# Editing a minibinder against a xylanase CBM-cenC domain

We start with an 83-residue minibinder that rests its second and third helices, and the loops beside them, against the strands and loops of its target. That target is the CBM-cenC domain of endo-1,4-beta-xylanase 3 from Arabidopsis thaliana.

The starting design: SPQVRKDARIKAFLDAILEAVQSGEMSNSDGMDAIVEVMNDFGVLSDMDDEEVGKINWNKMTAEELLEYILGFLERSRARHGQ

The target: KIILNPNFEDGLNNWTGRACKIVLHESMDSGKIVPLSGKVFAAATQRKDTWNGIQQEISGRFRRKRVYEVTAVVRIFGNNVTSATVQATLWVLNANKREQYIVIANVQATDKNWVELKGKFVIHGSPSRVILYLEGPP

Predicted structure:
């Protein structure tokens, strides 16, 4: 609805990395990691901090004071990490240039299976910019 | 008044959801989804000021807590309109 290209059918159109690199894969780990649905999944690589992850600007595509739900399936991978919190966050730049971070949801994700992350949000002011992004392990 | 009739309809839906959640017929997650549907369909948040909307914590409130908050808002609204 307000998320464009949600299944990556247009490659990485509308998606960028928040201080990291996003790469699409059909599989990883010698075929052991495959998409839960569809043909590809996005991996956030070259992350240096918890707030690095995939992001999309959603400014102007939502209605004020309407409840929206974000659903994603997430999995972690990497050296020596088998479980970690993954979080969906909104970065909001208000018209008065004040920043706000709104936590939508978090979940304990694993390196063994896909986990659903699901949460609700409302924007009740009139922000100039809104960016949805995922946060992961340190 | 038209607002009073609208609020009465909203209350009827929310009371049914509350009963279903309290009886266990509806999970907390299903209850939250049902409440959201009612709120979006009737524009309940648009009837609230920003302070009232800002008191809703979507990540921490249970369905019962949210229902208590919204039903309380409707009761205050009813009192202002002479219901």
């Amino acid at each position: 609805k307000i998320i464009l290209n949600p299944n990556f059918e247009d490659g990485l159109n509308n998606w960028t990395g928040r201080a990291c690199k996003i790469v699409l894969h059909e599989s990883m780990d010698s075929g052991k990691i495959v998409p839960l649905s569809g043909k590809v999944f996005a991996a956030a690589t070259q992350r240096k901090d918890t707030w690095n992850g995939i992001q999309q600007e959603i400014s102007g595509r939502f209605r004020r004071k309407r409840v929206y739900e974000v659903t994603a399936v997430v999995r972690i991978f990497g050296n020596n990490v088998t479980s970690a919190t993954v979080q969906a966050t909104l970065w909001v730049l208000n018209a008065n240039k004040r920043e706000q971070y709104i936590v939508i949801a978090n979940v304990q994700a694993t390196d063994k299976n896909w986990v659903e992350l699901k949460g609700k949000f409302v924007i009740h002011g009139s922000p100039s910019r809104v960016i949805l992004y995922l946060e992961g392990p340190p | 008044s038209p607002q009073v009739r609208k609020d009465a309809r909203i209350k009827a839906f929310l009371d049914a959801i509350l009963e279903a959640v309290q009886s266990g017929e509806m999970s907390n997650s299903d209850g939250m989804d049902a409440i959201v549907e009612v709120m979006n369909d009737f524009g309940v948040l648009s009837d609230m000021d920003d302070e009232e909307v800002g008191k809703i914590n979507w990540n921490k409130m249970t369905a019962e807590e949210l229902l208590e908050y919204i039903l309380g808002f409707l009761e205050r609204s009813r009192a202002r309109h002479g219901q």

Every structure and outcome here is a computed prediction, unverified by measurement.

From the binder's second helix, Asp33 forms a salt bridge with target Lys120, Val36 lies against target Val67 and Lys120, and Asn40 hydrogen-bonds to the Val67 backbone. Binder Leu45, Met48, Asp50 and Val53 gather around target Lys65. Farther along, binder Trp58 covers target Val67, Lys120 and Val122, while binder Asn59 reaches target Ile104. This is our first running best.

## Glutamate in place of Asn40

Assuming the binder acquires glutamate in place of Asn40, we expect a complex about as stable as before. Asparagine rests on target Arg66 and Val67; glutamate only grazes Val67 and loses the backbone hydrogen bond. New contacts elsewhere, including binder Trp58 with target Phe121, may compensate. We keep the starting design.

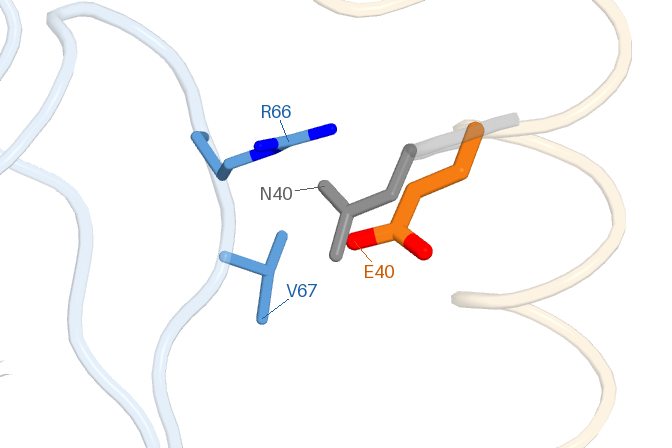
Glutamate (orange) in place of Asn40 (gray), with target Arg66 and Val67 (blue). The close-ups each come from a single predicted structure, whose polar contacts are dashed; the discussion ignores those that don't recur across predictions.

## Glutamate in place of Asp41

The likely effect of glutamate in place of Asp41 is that predicted binding hardly changes. Neither acid makes lasting contact with the target from this spot on the second helix, so the extra length presumably has little to offer. Asp41 stays.

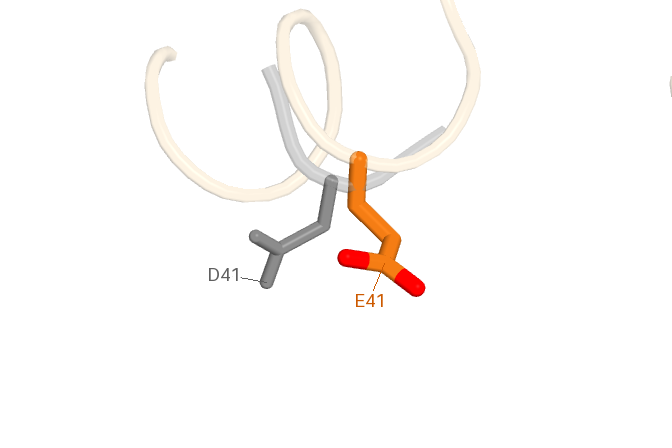
Glutamate in place of Asp41, with no target residue near enough to draw.

## Tryptophan, glutamine and methionine in place of Asp49, Asp50 and Asn59

The design with tryptophan in place of Asp49, glutamine in place of Asp50 and methionine in place of Asn59 is predicted to engage the target far less strongly than the running best. Originally, Asp49 brushes target Lys65, Asp50 pairs with that lysine's charge, and Asn59 hydrogen-bonds to the target Ile104 backbone. Removing acids beside a lysine could be costly, but this design cannot be placed reliably, and we cannot single out an edit. We keep none.

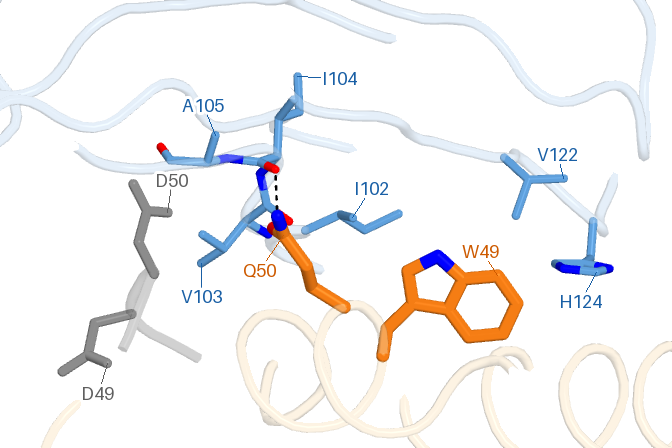
Glutamine in place of Asp50 and tryptophan in place of Asp49, with the old binder overlaid on the new pose near target Ile102 to Ala105, Val122 and His124.

## Phenylalanine in place of Asn59

Computationally, the binder carrying phenylalanine in place of Asn59 binds favorably compared with the running best. This loop position trades its hydrogen bond for packing against target Val103, Ala105 and Asn106, a partly nonpolar stretch of strand that plausibly suits a ring. Binder Asp33 also gains a salt bridge to target Lys118, and binder Asp50 meets target His124. This becomes the running best.

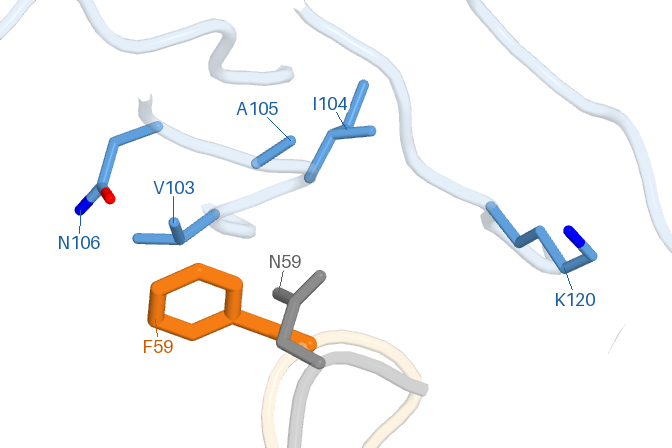
Phenylalanine in place of Asn59, with target Val103 to Asn106 and Lys120.

## Glutamate, threonine and histidine in place of Asn40, Asp50 and Gly54

With glutamate in place of Asn40, threonine in place of Asp50 and histidine in place of Gly54, we get a far weaker predicted hit. In the running best, Asp50 forms salt bridges with target Arg64 and Lys65, and Gly54 skims target His124. The new pose is too uncertain to read. Glutamate alone is tolerated in the starting design, so suspicion falls on the other edits or the combination. All are dropped.

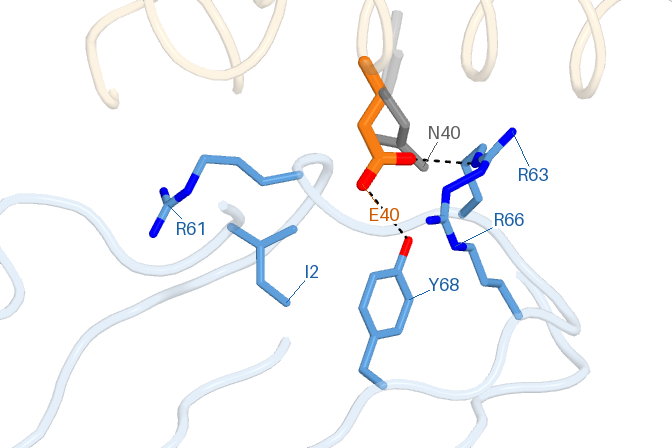
Glutamate in place of Asn40, with the old binder overlaid on the new pose near target Ile2, Arg61, Arg63, Arg66 and Tyr68.

## Aspartate in place of Ser46

Assuming the binder takes aspartate in place of Ser46, the modelled complex is about as stable as before. This loop serine just reaches target Lys65. Aspartate brushes both Arg64 and Lys65 but forms no salt bridge, which may be why the complementary charge adds little. We keep serine.

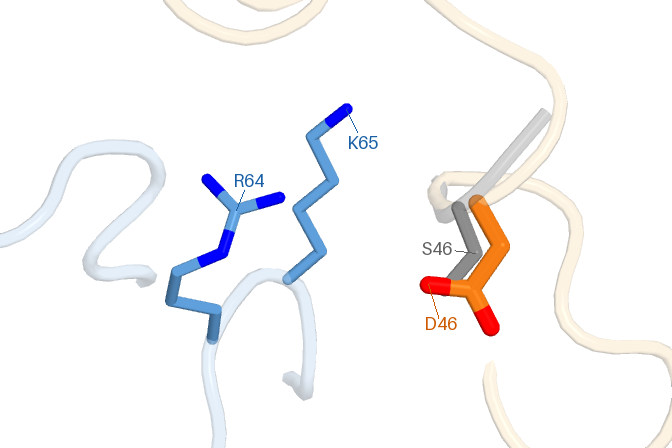
Aspartate in place of Ser46, with target Arg64 and Lys65.

## Valine in place of Leu45

The predicted effect of valine in place of Leu45 is that binding gets much weaker. From its loop, leucine spans target Lys65 and Val122; the shorter valine reaches only Lys65. Binder Met48 also loses its backbone hydrogen bond to Lys65, and binder Asp50 its salt bridges, both bonding to target His124 instead. We may infer that leucine helps seat its neighbors against the basic loop. It stays.

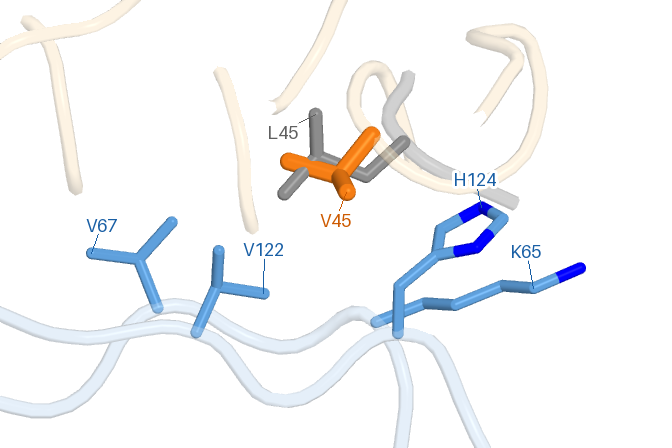
Valine in place of Leu45, with target Lys65, Val67, Val122 and His124.

## Alanine, leucine and phenylalanine in place of Val36, Met39 and Trp58

Computationally, the design with alanine in place of Val36, leucine in place of Met39 and phenylalanine in place of Trp58 binds more favorably than the running best. Alanine retains contact with target Val67 and Lys120, and leucine reaches Val67 where methionine has no settled contact. Phenylalanine keeps tryptophan's partners and adds target Phe121, while binder Val53 gains target Val122. Smaller side chains may let the surfaces fit more closely, though no single edit can take the credit. We carry all three forward.

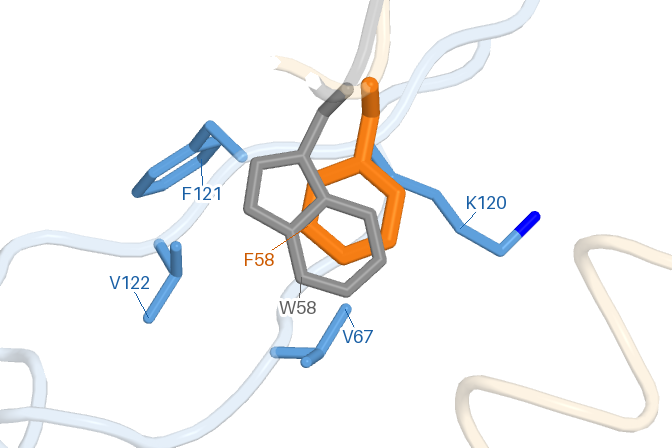
Phenylalanine in place of Trp58, with target Val67, Lys120, Phe121 and Val122.

## Glycine in place of Asn40

The design with glycine in place of Asn40 is expected to engage the target about as strongly as the running best. Glycine gives up asparagine's packing and hydrogen bond, and binder Ala36 and Leu39 lose touch with target Val67. The contacts don't explain why this costs so little. Asn40 remains.

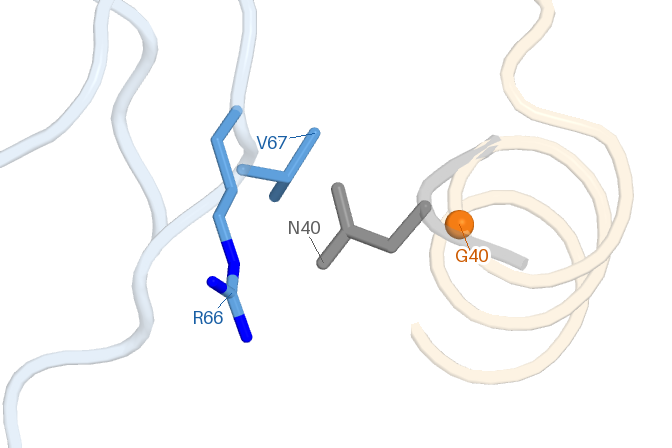
Glycine in place of Asn40, with target Arg66 and Val67.

## Asparagine in place of Phe59

With asparagine back in place of Phe59, we get a predicted hit comparable to the running best. The ring lies along target Val103 through Asn106, whereas asparagine leans only on Ile104. Phenylalanine's earlier advantage may therefore depend on its surroundings, which now include a different neighbor at binder position 58. We keep Phe59.

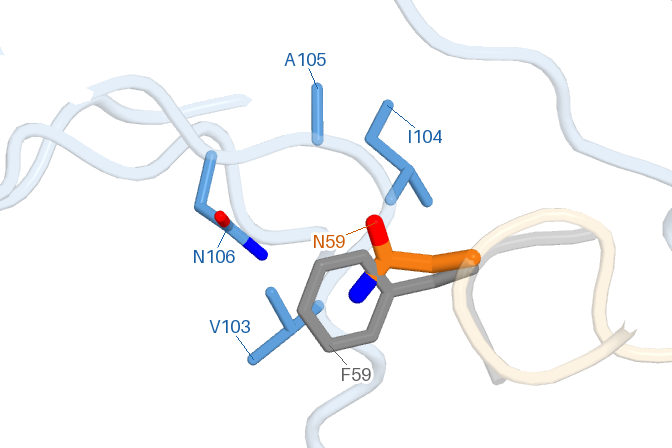
Asparagine in place of Phe59, with target Val103 to Asn106.

## Leucine in place of Phe58

Assuming the binder acquires leucine in place of Phe58, we expect a slightly more stable complex. Leucine meets the same target residues, Val67, Lys120, Phe121 and Val122, while binder Leu39 slips off Val67. This patch apparently needs no aromatic ring, although the contacts leave the small gain unexplained. This is our new running best.

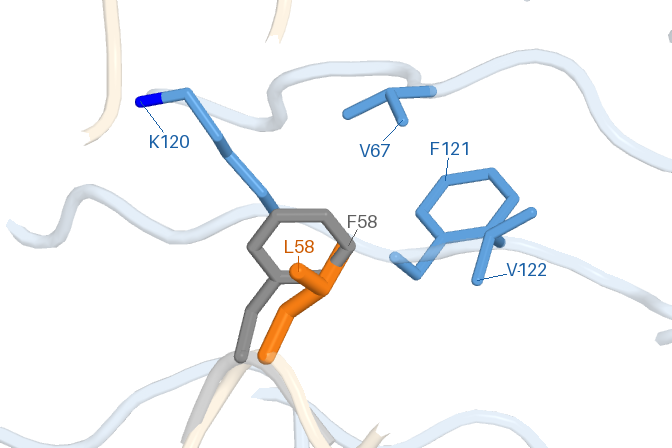
Leucine in place of Phe58, with target Val67, Lys120, Phe121 and Val122.

## Arginine in place of Gln22

The expected effect of arginine in place of Gln22 is that binding gets neither much stronger nor much weaker. We are on the binder's first helix, where neither side chain holds a contact with the target, so the added charge seems to have no partner there. Gln22 stays.

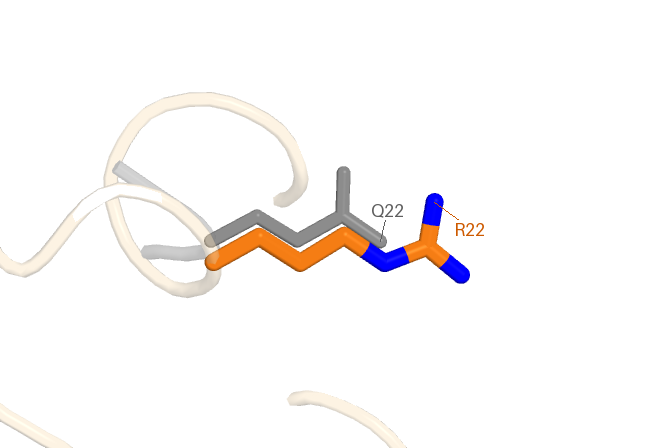
Arginine in place of Gln22, with no target residue near enough to draw.

## Tyrosine in place of Val53

The design with tyrosine in place of Val53 is predicted to engage the target less strongly than the running best. On the third helix, valine nestles among target Lys65, Val122 and His124. Tyrosine adds a hydrogen bond to the Val122 backbone but leaves Lys65. Binder Met48 and Asp50 again exchange their bonds to the basic loop for hydrogen bonds to His124, suggesting that the bulky ring unseats them. We keep valine.

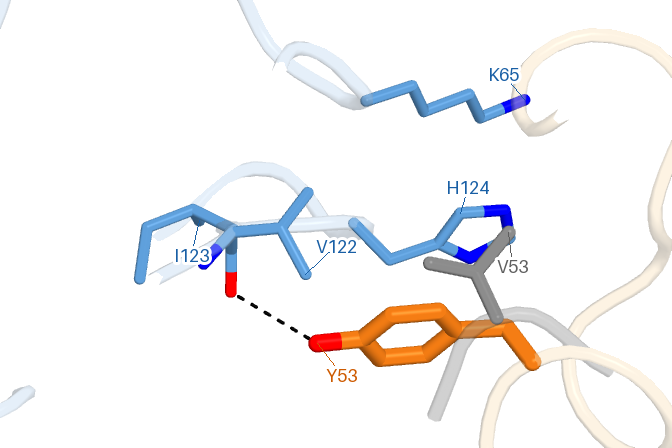
Tyrosine in place of Val53, with target Lys65, Val122, Ile123 and His124.

## Histidine in place of Phe59

Computationally, the binder carrying histidine in place of Phe59 binds comparably to the running best. The smaller, more polar ring holds on to target Val103 and Ala105 and lets go of Asn106. As with the return to asparagine, this position now appears tolerant. Phe59 stays.

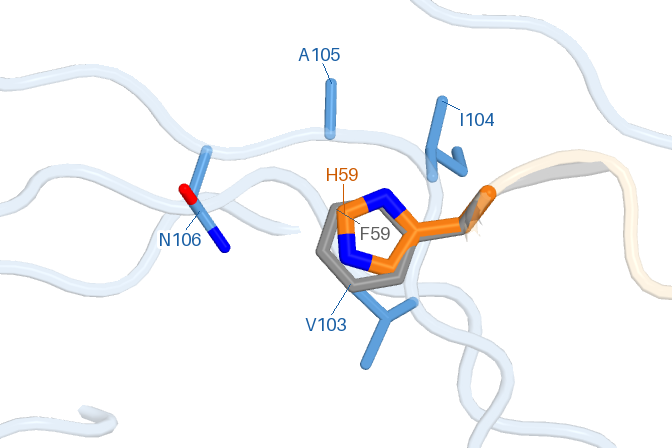
Histidine in place of Phe59, with target Val103 to Asn106.

## What this target wants

The best design overall carries alanine in place of Val36, leucine in place of Met39, leucine in place of Trp58 and phenylalanine in place of Asn59. It is predicted to bind far better than the start, with a confidently modelled interface.

Its sequence: SPQVRKDARIKAFLDAILEAVQSGEMSNSDGMDAIAEVLNDFGVLSDMDDEEVGKINLFKMTAEELLEYILGFLERSRARHGQ

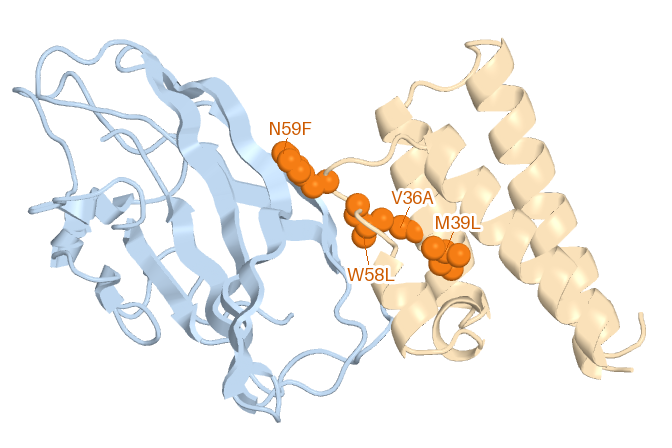
The final complex, with the target pale blue, the binder pale orange and side chains that differ from the start as orange spheres.

At the target's basic loop, around Arg64 and Lys65, the predictions favor a binder with leucine at 45, compact valine at 53 and probably an acid at 50, though that position is never edited alone. Over target Val67 and Lys120 to Val122, they favor a moderately sized nonpolar residue at binder position 58, with leucine slightly ahead of phenylalanine, in the company of Ala36 and Leu39. Binder Asp33 pairs with target Lys120, but its importance is untested.

Binder position 59 benefits from phenylalanine in the starting design, yet later accepts asparagine or histidine. Position 40 is forgiving despite its hydrogen bond, and the edits at 22, 41 and 46 make little difference. The predictions caution most against disturbing the grip on the basic loop: avoid shortening binder Leu45 or putting a bulky ring at 53, and be wary of removing the charge at 50.